Q: What is the target?

A: It is a helix-turn-helix domain-containing protein from Streptosporangiales, and the sequence may cover just one domain of it.

Q: The sequences are these.

Target: MKAGLSLAEIQRLPAVVDLVTAGQALGLGRTKTYALARTGDFPCRLIRVGKSYLVPTAELLSLLGLPPAGAPREPCDRPDTSAGPAAKE

Starting binder, an 84-residue minibinder: SNDEAIAALAQQIKNANEVASAILEKVKKAAGKDDLTVEDVEDVLEYMTELLSNVTDERSRRKLRELIRQIRRIKRRLERKLYS

In silico complex, binder last:
């Protein structure tokens, strides 16, 4: 899998993960991850508890563009039956 | 769009109680190490309240309210230590 963790691995993560694991899911190295967190530029919500940062896994899924369960979707394309053509009505 | 809203709600329900439980565990650990401030707990409560506002399943809301109560109890203990 590219960009760190696979889709299946991300969906199997605990409900919150530490900062480094969140960075891995986004394809970031440890150094870049900490730098972004320090400057407030990390792309996911961070919850500070003492000296630790926590990242809800749902935020990671949303950021990576993973669809919520529900609407059937083909892996390659958006379903045309519900949304119509690229013109988007 | 109702199907999309239902799927998003189901995703939030699945994660909300798990997130809250995991956060509570981290809060308890930080409190035991004296690493926790009242500000940290207030920020956690704010996030927990946001989670609760997005959950409509009554069983899940009840559990989330219980977790929030435990965090409030930790906040009160921290506040009492500051006054001691």
């Amino acid at each position: 899998m590219k960009a760190g963790l696979s889709l299946a691995e991300i969906q199997r993560l605990p409900a919150v993960v530490d900062l480094v694991t969140a960075g891995q899911a986004l394809g970031l190295g440890r150094t870049k991850t900490y730098a972004l967190a320090r400057t407030g530029d990390f792309p996911c919500r961070l919850i500070r508890v003492g000296k630790s940062y926590l990242v809800p896994t749902a935020e990671l899924l949303s950021l990576l563009g993973l669809p919520p369960a529900g609407a059937p979707r083909e892996p390659c394309d958006r379903p045309d039956t519900s949304a119509g053509p690229a013109a988007k009505e | 769009s109702n199907d999309e809203a239902i799927a998003a709600l189901a995703q939030q329900i699945k994660n909300a109680n798990e997130v809250a439980s995991a956060i509570l565990e981290k809060v308890k650990k930080a409190a035991g190490k004296d690493d926790l401030t009242v500000e940290d707990v207030e920020d956690v409560l704010e996030y927990m309240t946001e989670l609760l506002s997005n959950v409509t399943d009554e069983r899940s809301r009840r559990k989330l309210r219980e977790l929030i109560r435990q965090i409030r109890r930790i906040k009160r203990r921290l506040e009492r230590k500051l006054y001691s």

Where is the site?

A: It centres on target strands carrying I47, V49 and L54, with loops contributing A15, V16, R45, K51, P56 and P68. The surface is largely nonpolar, with some positive charge. The binder meets it with helices 1 and 2 and the loop between them. All structures and effects on binding here are computed, not measured, and reflect how a structure prediction model judges the interface.

Q: What happens with A8L and V19T together, both in the binder's helix 1?

A: The pair is predicted to be helpful. Leucine reaches further than alanine, turning a faint contact with target P68 into real packing. Position 19 leaves target A15 and V16 and, as threonine, rests against P56. Binder Q11, Q12 and N15 also gain contacts along the target's P68 to A71 stretch. Better engagement of that loop may explain the gain, though neither swap can be credited alone. This variant becomes the working design.

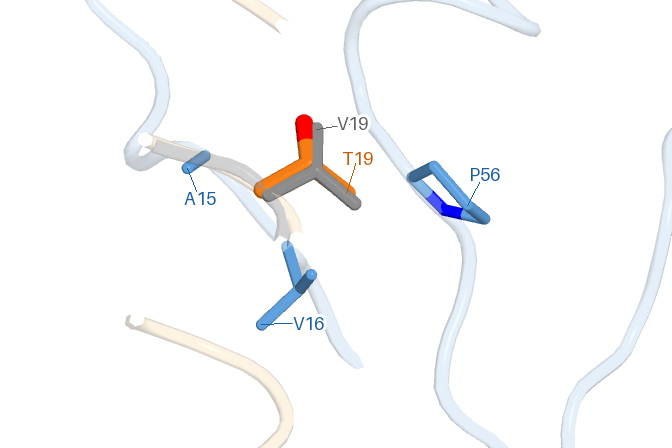
V19T near target A15, V16 and P56, with the old binder laid onto the new pose, the old side chain gray, the new one orange and target residues blue. In every panel, a dashed line is a polar contact in that particular model; the text counts only contacts that most of the models share.

Q: And D40Q, in helix 2?

A: Predicted binding is stronger. Glutamine gives up the salt bridge to target R48 but still lies against R48 and V49 and keeps the hydrogen bond to the G50 backbone. It adds packing with G50, while binder A30 comes against V49. A longer, neutral side chain seems to fit this strand well enough to outweigh the lost charge pair. D40Q joins the working design.

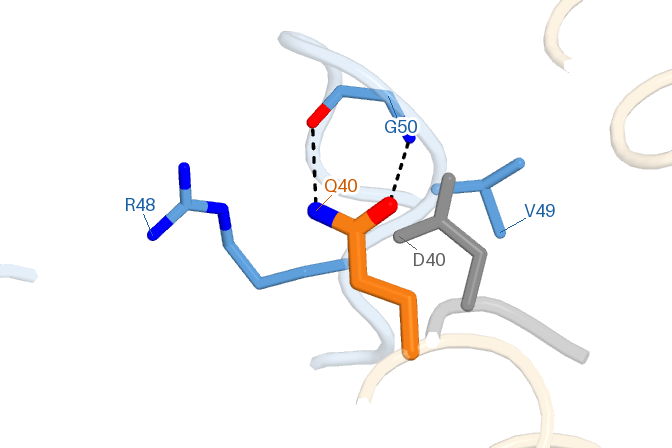
D40Q beside target R48, V49 and G50.

Q: What about L36I, in the binder's loop?

A: It is predicted to be harmless, with no gain. Leucine only grazes target V49 and G50, whereas isoleucine settles onto V49. However, the pose shifts, binder A30 loses V49 and binder D35 loses its hold on K51. The changes may cancel, and L36 stays.

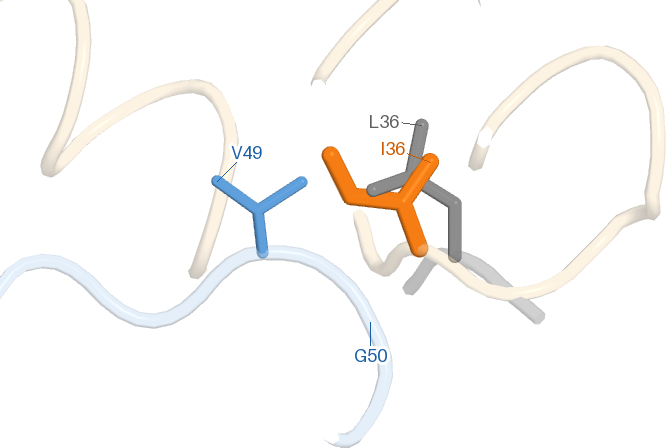
L36I near target V49 and G50.

Q: How does V27I, in helix 1, fare?

A: Predicted binding is about the same. Both branched, nonpolar side chains rest on target V49, and the extra carbon finds no new partner. The working design keeps valine.

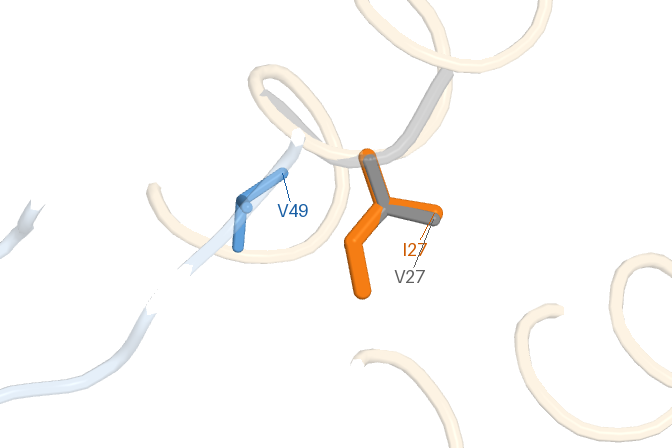
V27I next to target V49.

Q: What does E18S do, in the same helix?

A: The prediction is essentially unchanged. Glutamate and serine each just brush target A15, so neither length nor charge seems to matter much here. E18 remains.

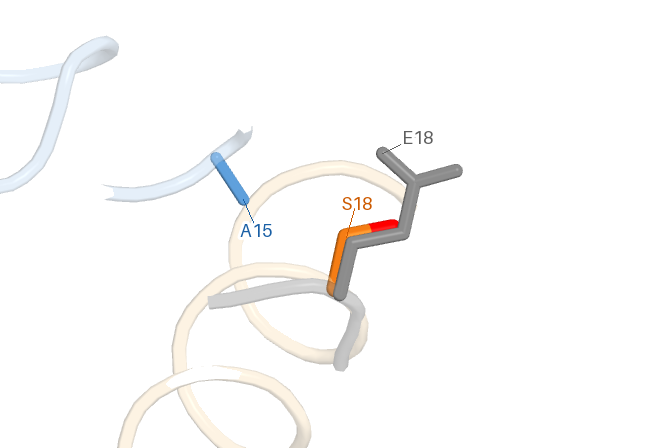
E18S near target A15.

Q: And E4A, near the binder's N-terminus?

A: That swap is predicted to be harmless. Neither residue makes a lasting contact with the target, so removing the charge costs and gains nothing evident. It is not carried forward.

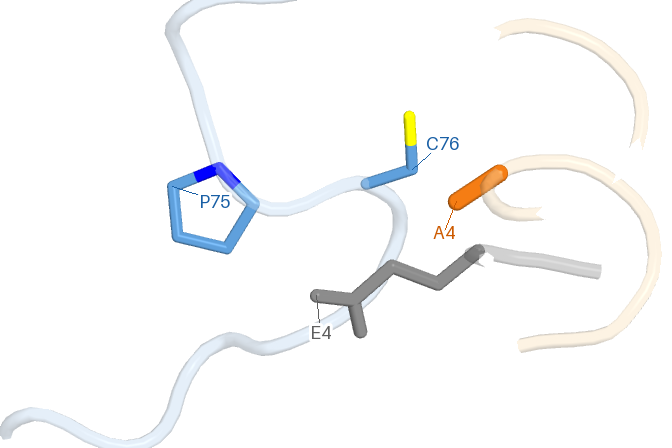
E4A with target P75 and C76.

Q: What comes of Y47L, in helix 2?

A: Predicted binding is much weaker. The binder's tyrosine lies across target R45, I47 and P56. Leucine keeps I47 and P56 but trades R45 for V16 and L54, and the pose shifts. Although binder I23 gains L54, A22 loses V16, A30 loses V49 and D35 loses its hydrogen bond to K51. The broad aromatic ring probably seats the binder in a way that a smaller aliphatic group cannot. Y47 stays.

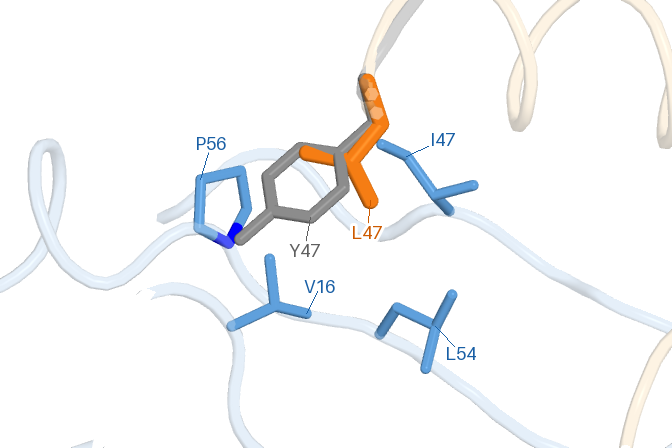
Y47L among target V16, I47, L54 and P56, with the old binder laid onto the new pose.

Q: What about E4L with Q11M, both in helix 1?

A: Together they are predicted to be harmless. Position 4 still has no settled partner. Binder Q11 hydrogen-bonds to the target's A69 backbone and lies against G70 and A71. Methionine cannot donate that bond and, in a shifted pose, only skims L61 and the target's own Q11. The contacts don't explain why this costs so little. Neither swap is kept.

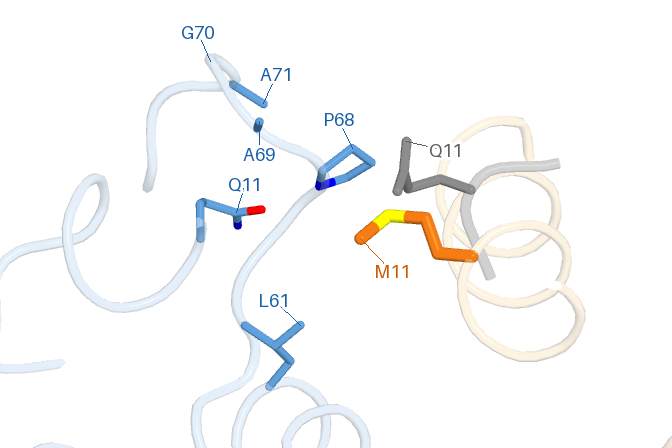
Q11M with target Q11, L61, P68, A69, G70 and A71.

Q: How does K26R, further along helix 1, turn out?

A: Predicted binding holds about level. Lysine and arginine both lean on target L54, presumably through their hydrocarbon stems. Binder D35 loses its hydrogen bond to the K51 backbone without apparent cost. The working design retains lysine.

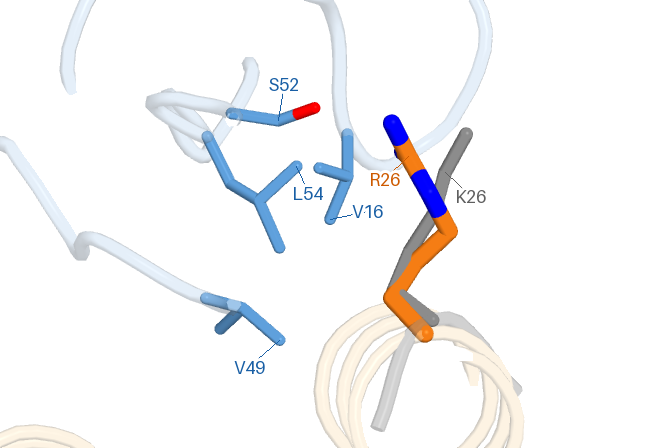
K26R with target V16, V49, S52 and L54.

Q: And N15I combined with V27K, in that helix too?

A: This pair is predicted to be very harmful. Beforehand, binder N15 lightly touches target P68 and A69, and V27 rests on V49. The variant cannot be placed reliably, so its contacts are unknown. Lysine may bring charge into a nonpolar contact, or isoleucine's branching near the backbone may fit poorly, but the effects cannot be separated. Both are dropped.

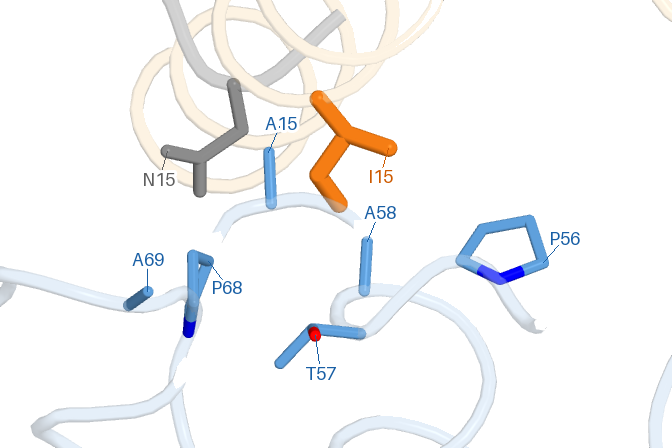
N15I with target A15, P56, T57, A58, P68 and A69, the variant laid onto the earlier design's pose.

Q: What happens with V44M and Y47M, in helix 2?

A: Predicted binding is far weaker, and no dependable pose emerges. In the working design, V44 sits at the fringe of target I47 and V49, while Y47 covers R45, I47 and P56. Losing the ring is a plausible cause, as with Y47L, but a longer side chain at 44 could also crowd the strand. Neither swap goes forward.

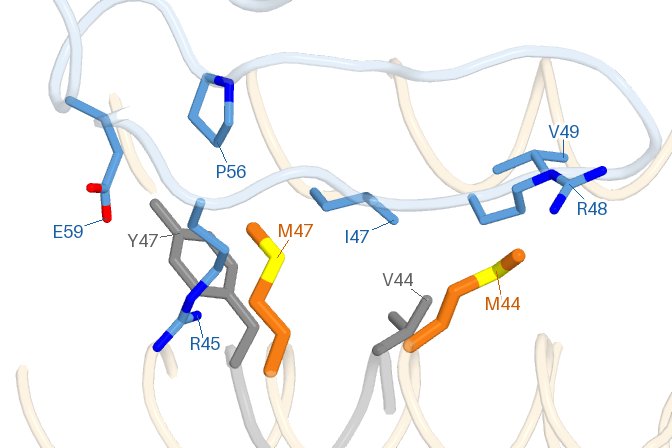
Y47M and V44M with target R45, I47, R48, V49, P56 and E59.

Q: What does D35T do in the binder's loop?

A: It is predicted to be harmless. Threonine keeps aspartate's packing against target G50 and K51 but lacks its hydrogen bond to the K51 backbone. As with K26R, that bond looks dispensable. With nothing gained, D35 stays.

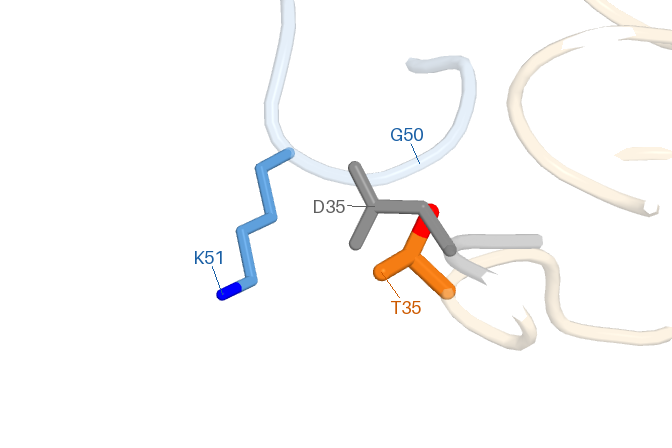
D35T beside target G50 and K51.

Q: And Q12E, in helix 1?

A: Predicted binding hardly moves. The two side chains are similar in shape and both make only glancing contact with target P68, which offers no partner for the new charge. Glutamine is retained.

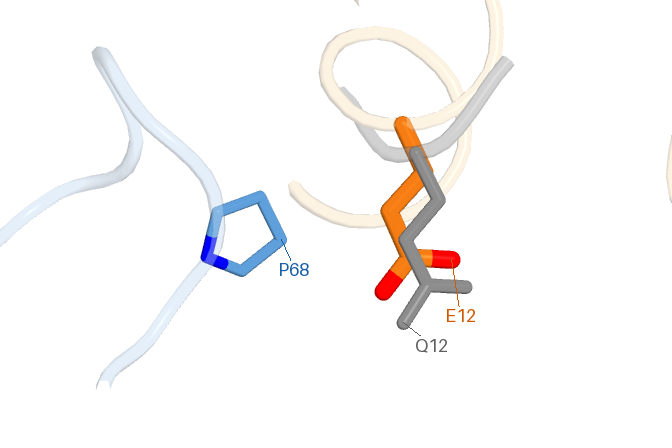
Q12E near target P68.

Q: How about E50V, in helix 2?

A: The swap is predicted to be harmless. Valine loses glutamate's salt bridge to target R45 and finds no regular contact of its own. Binder Y47 gains a hydrogen bond to target E59, which may compensate, or the bridge may simply contribute little. E50 stays.

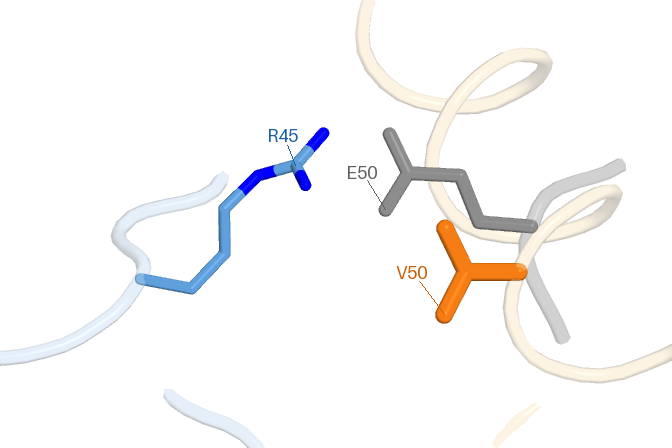
E50V near target R45.

Q: What is the result of N15L, in helix 1?

A: It is predicted to be helpful. Asparagine is only loosely in touch with target P68 and A69, whereas leucine nestles against A15 and A58. Covering these small nonpolar residues with a hydrophobic side chain probably supplies the gain. The earlier N15I variant also carries V27K, so it cannot show whether isoleucine would serve too. N15L enters the working design.

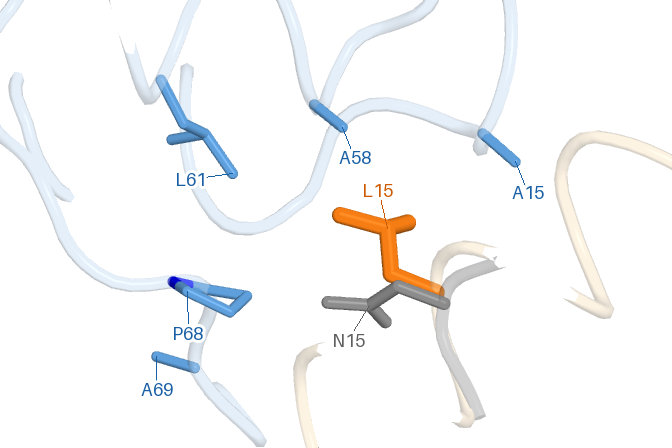
N15L among target A15, A58, L61, P68 and A69.

Q: And L67M, in helix 3?

A: Predicted binding is much as before. Neither side chain engages the target. Binder L36 gains contact with target V49, but without evident benefit, and the swap is left out.

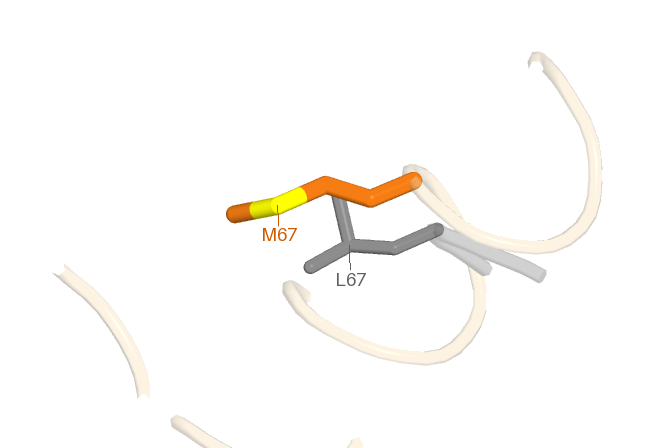
L67M, with no target residue close enough to be drawn.

Q: What about A22M, in helix 1?

A: It is predicted to be harmless, but no better. Alanine rests on target V16, and methionine extends to P14 and A15 as well. The added contact brings no clear advantage, for reasons the contacts don't reveal. Alanine stays.

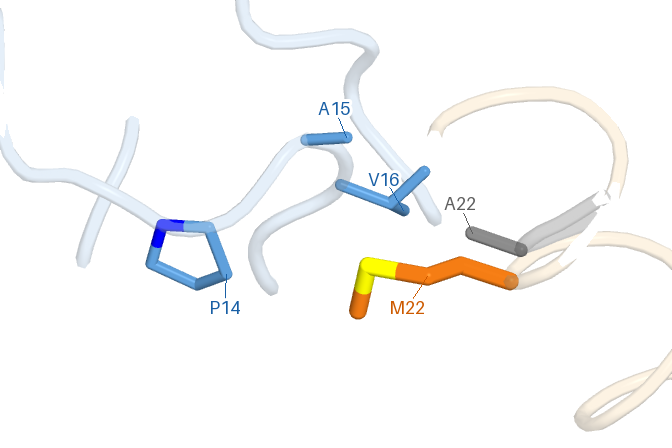
A22M against target P14, A15 and V16.

Q: Which design comes out best overall?

A: It is the working design carrying A8L, N15L, V19T and D40Q. Its predicted binding is much stronger than the starting binder's, and its interface is modelled with confidence.

Final sequence: SNDEAIALLAQQIKLANETASAILEKVKKAAGKDDLTVEQVEDVLEYMTELLSNVTDERSRRKLRELIRQIRRIKRRLERKLYS

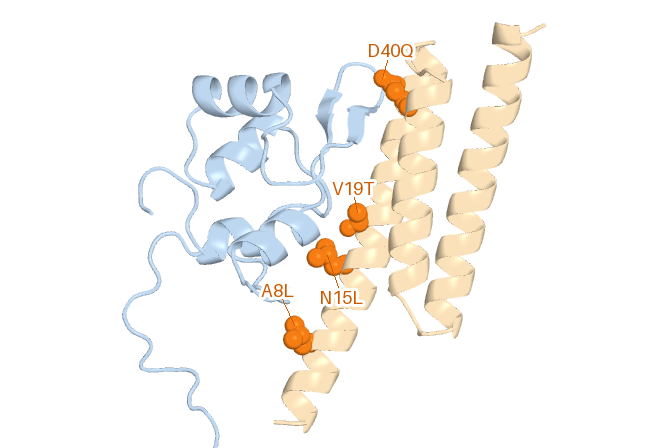
The whole final complex, with the target pale blue, the binder pale orange and side chains that differ from the start as orange spheres.

Q: So what does this target want from a binder?

A: The predictions favor a mostly nonpolar face on helix 1. Leucine at binder position 15 covers target A15 and A58. L8 against P68 and T19 against P56 are favored as a pair, with Q11 and Q12 also meeting P68. Further along, A22 meets V16, K26 meets L54, and V27 and A30 meet V49. Modest enlargement at 22, 26 or 27 is tolerated but unrewarded.

On helix 2, the predictions favor tyrosine at 47, spanning target R45, I47 and P56, and glutamine over aspartate at 40, lying along R48 and V49 and hydrogen-bonding to the G50 backbone. Binder D43 and E50 form salt bridges with R45, though E50's appears replaceable, as does the hydrogen bond from binder D35 to K51.

The clearest thing to avoid is exchanging Y47 for leucine. The pairs V44M with Y47M and N15I with V27K are also strongly disfavored, without either member being singled out. Overall, the predictions favor keeping the aromatic anchor and fitting side chains closely to the target's nonpolar patches, with less riding on the salt bridges tested.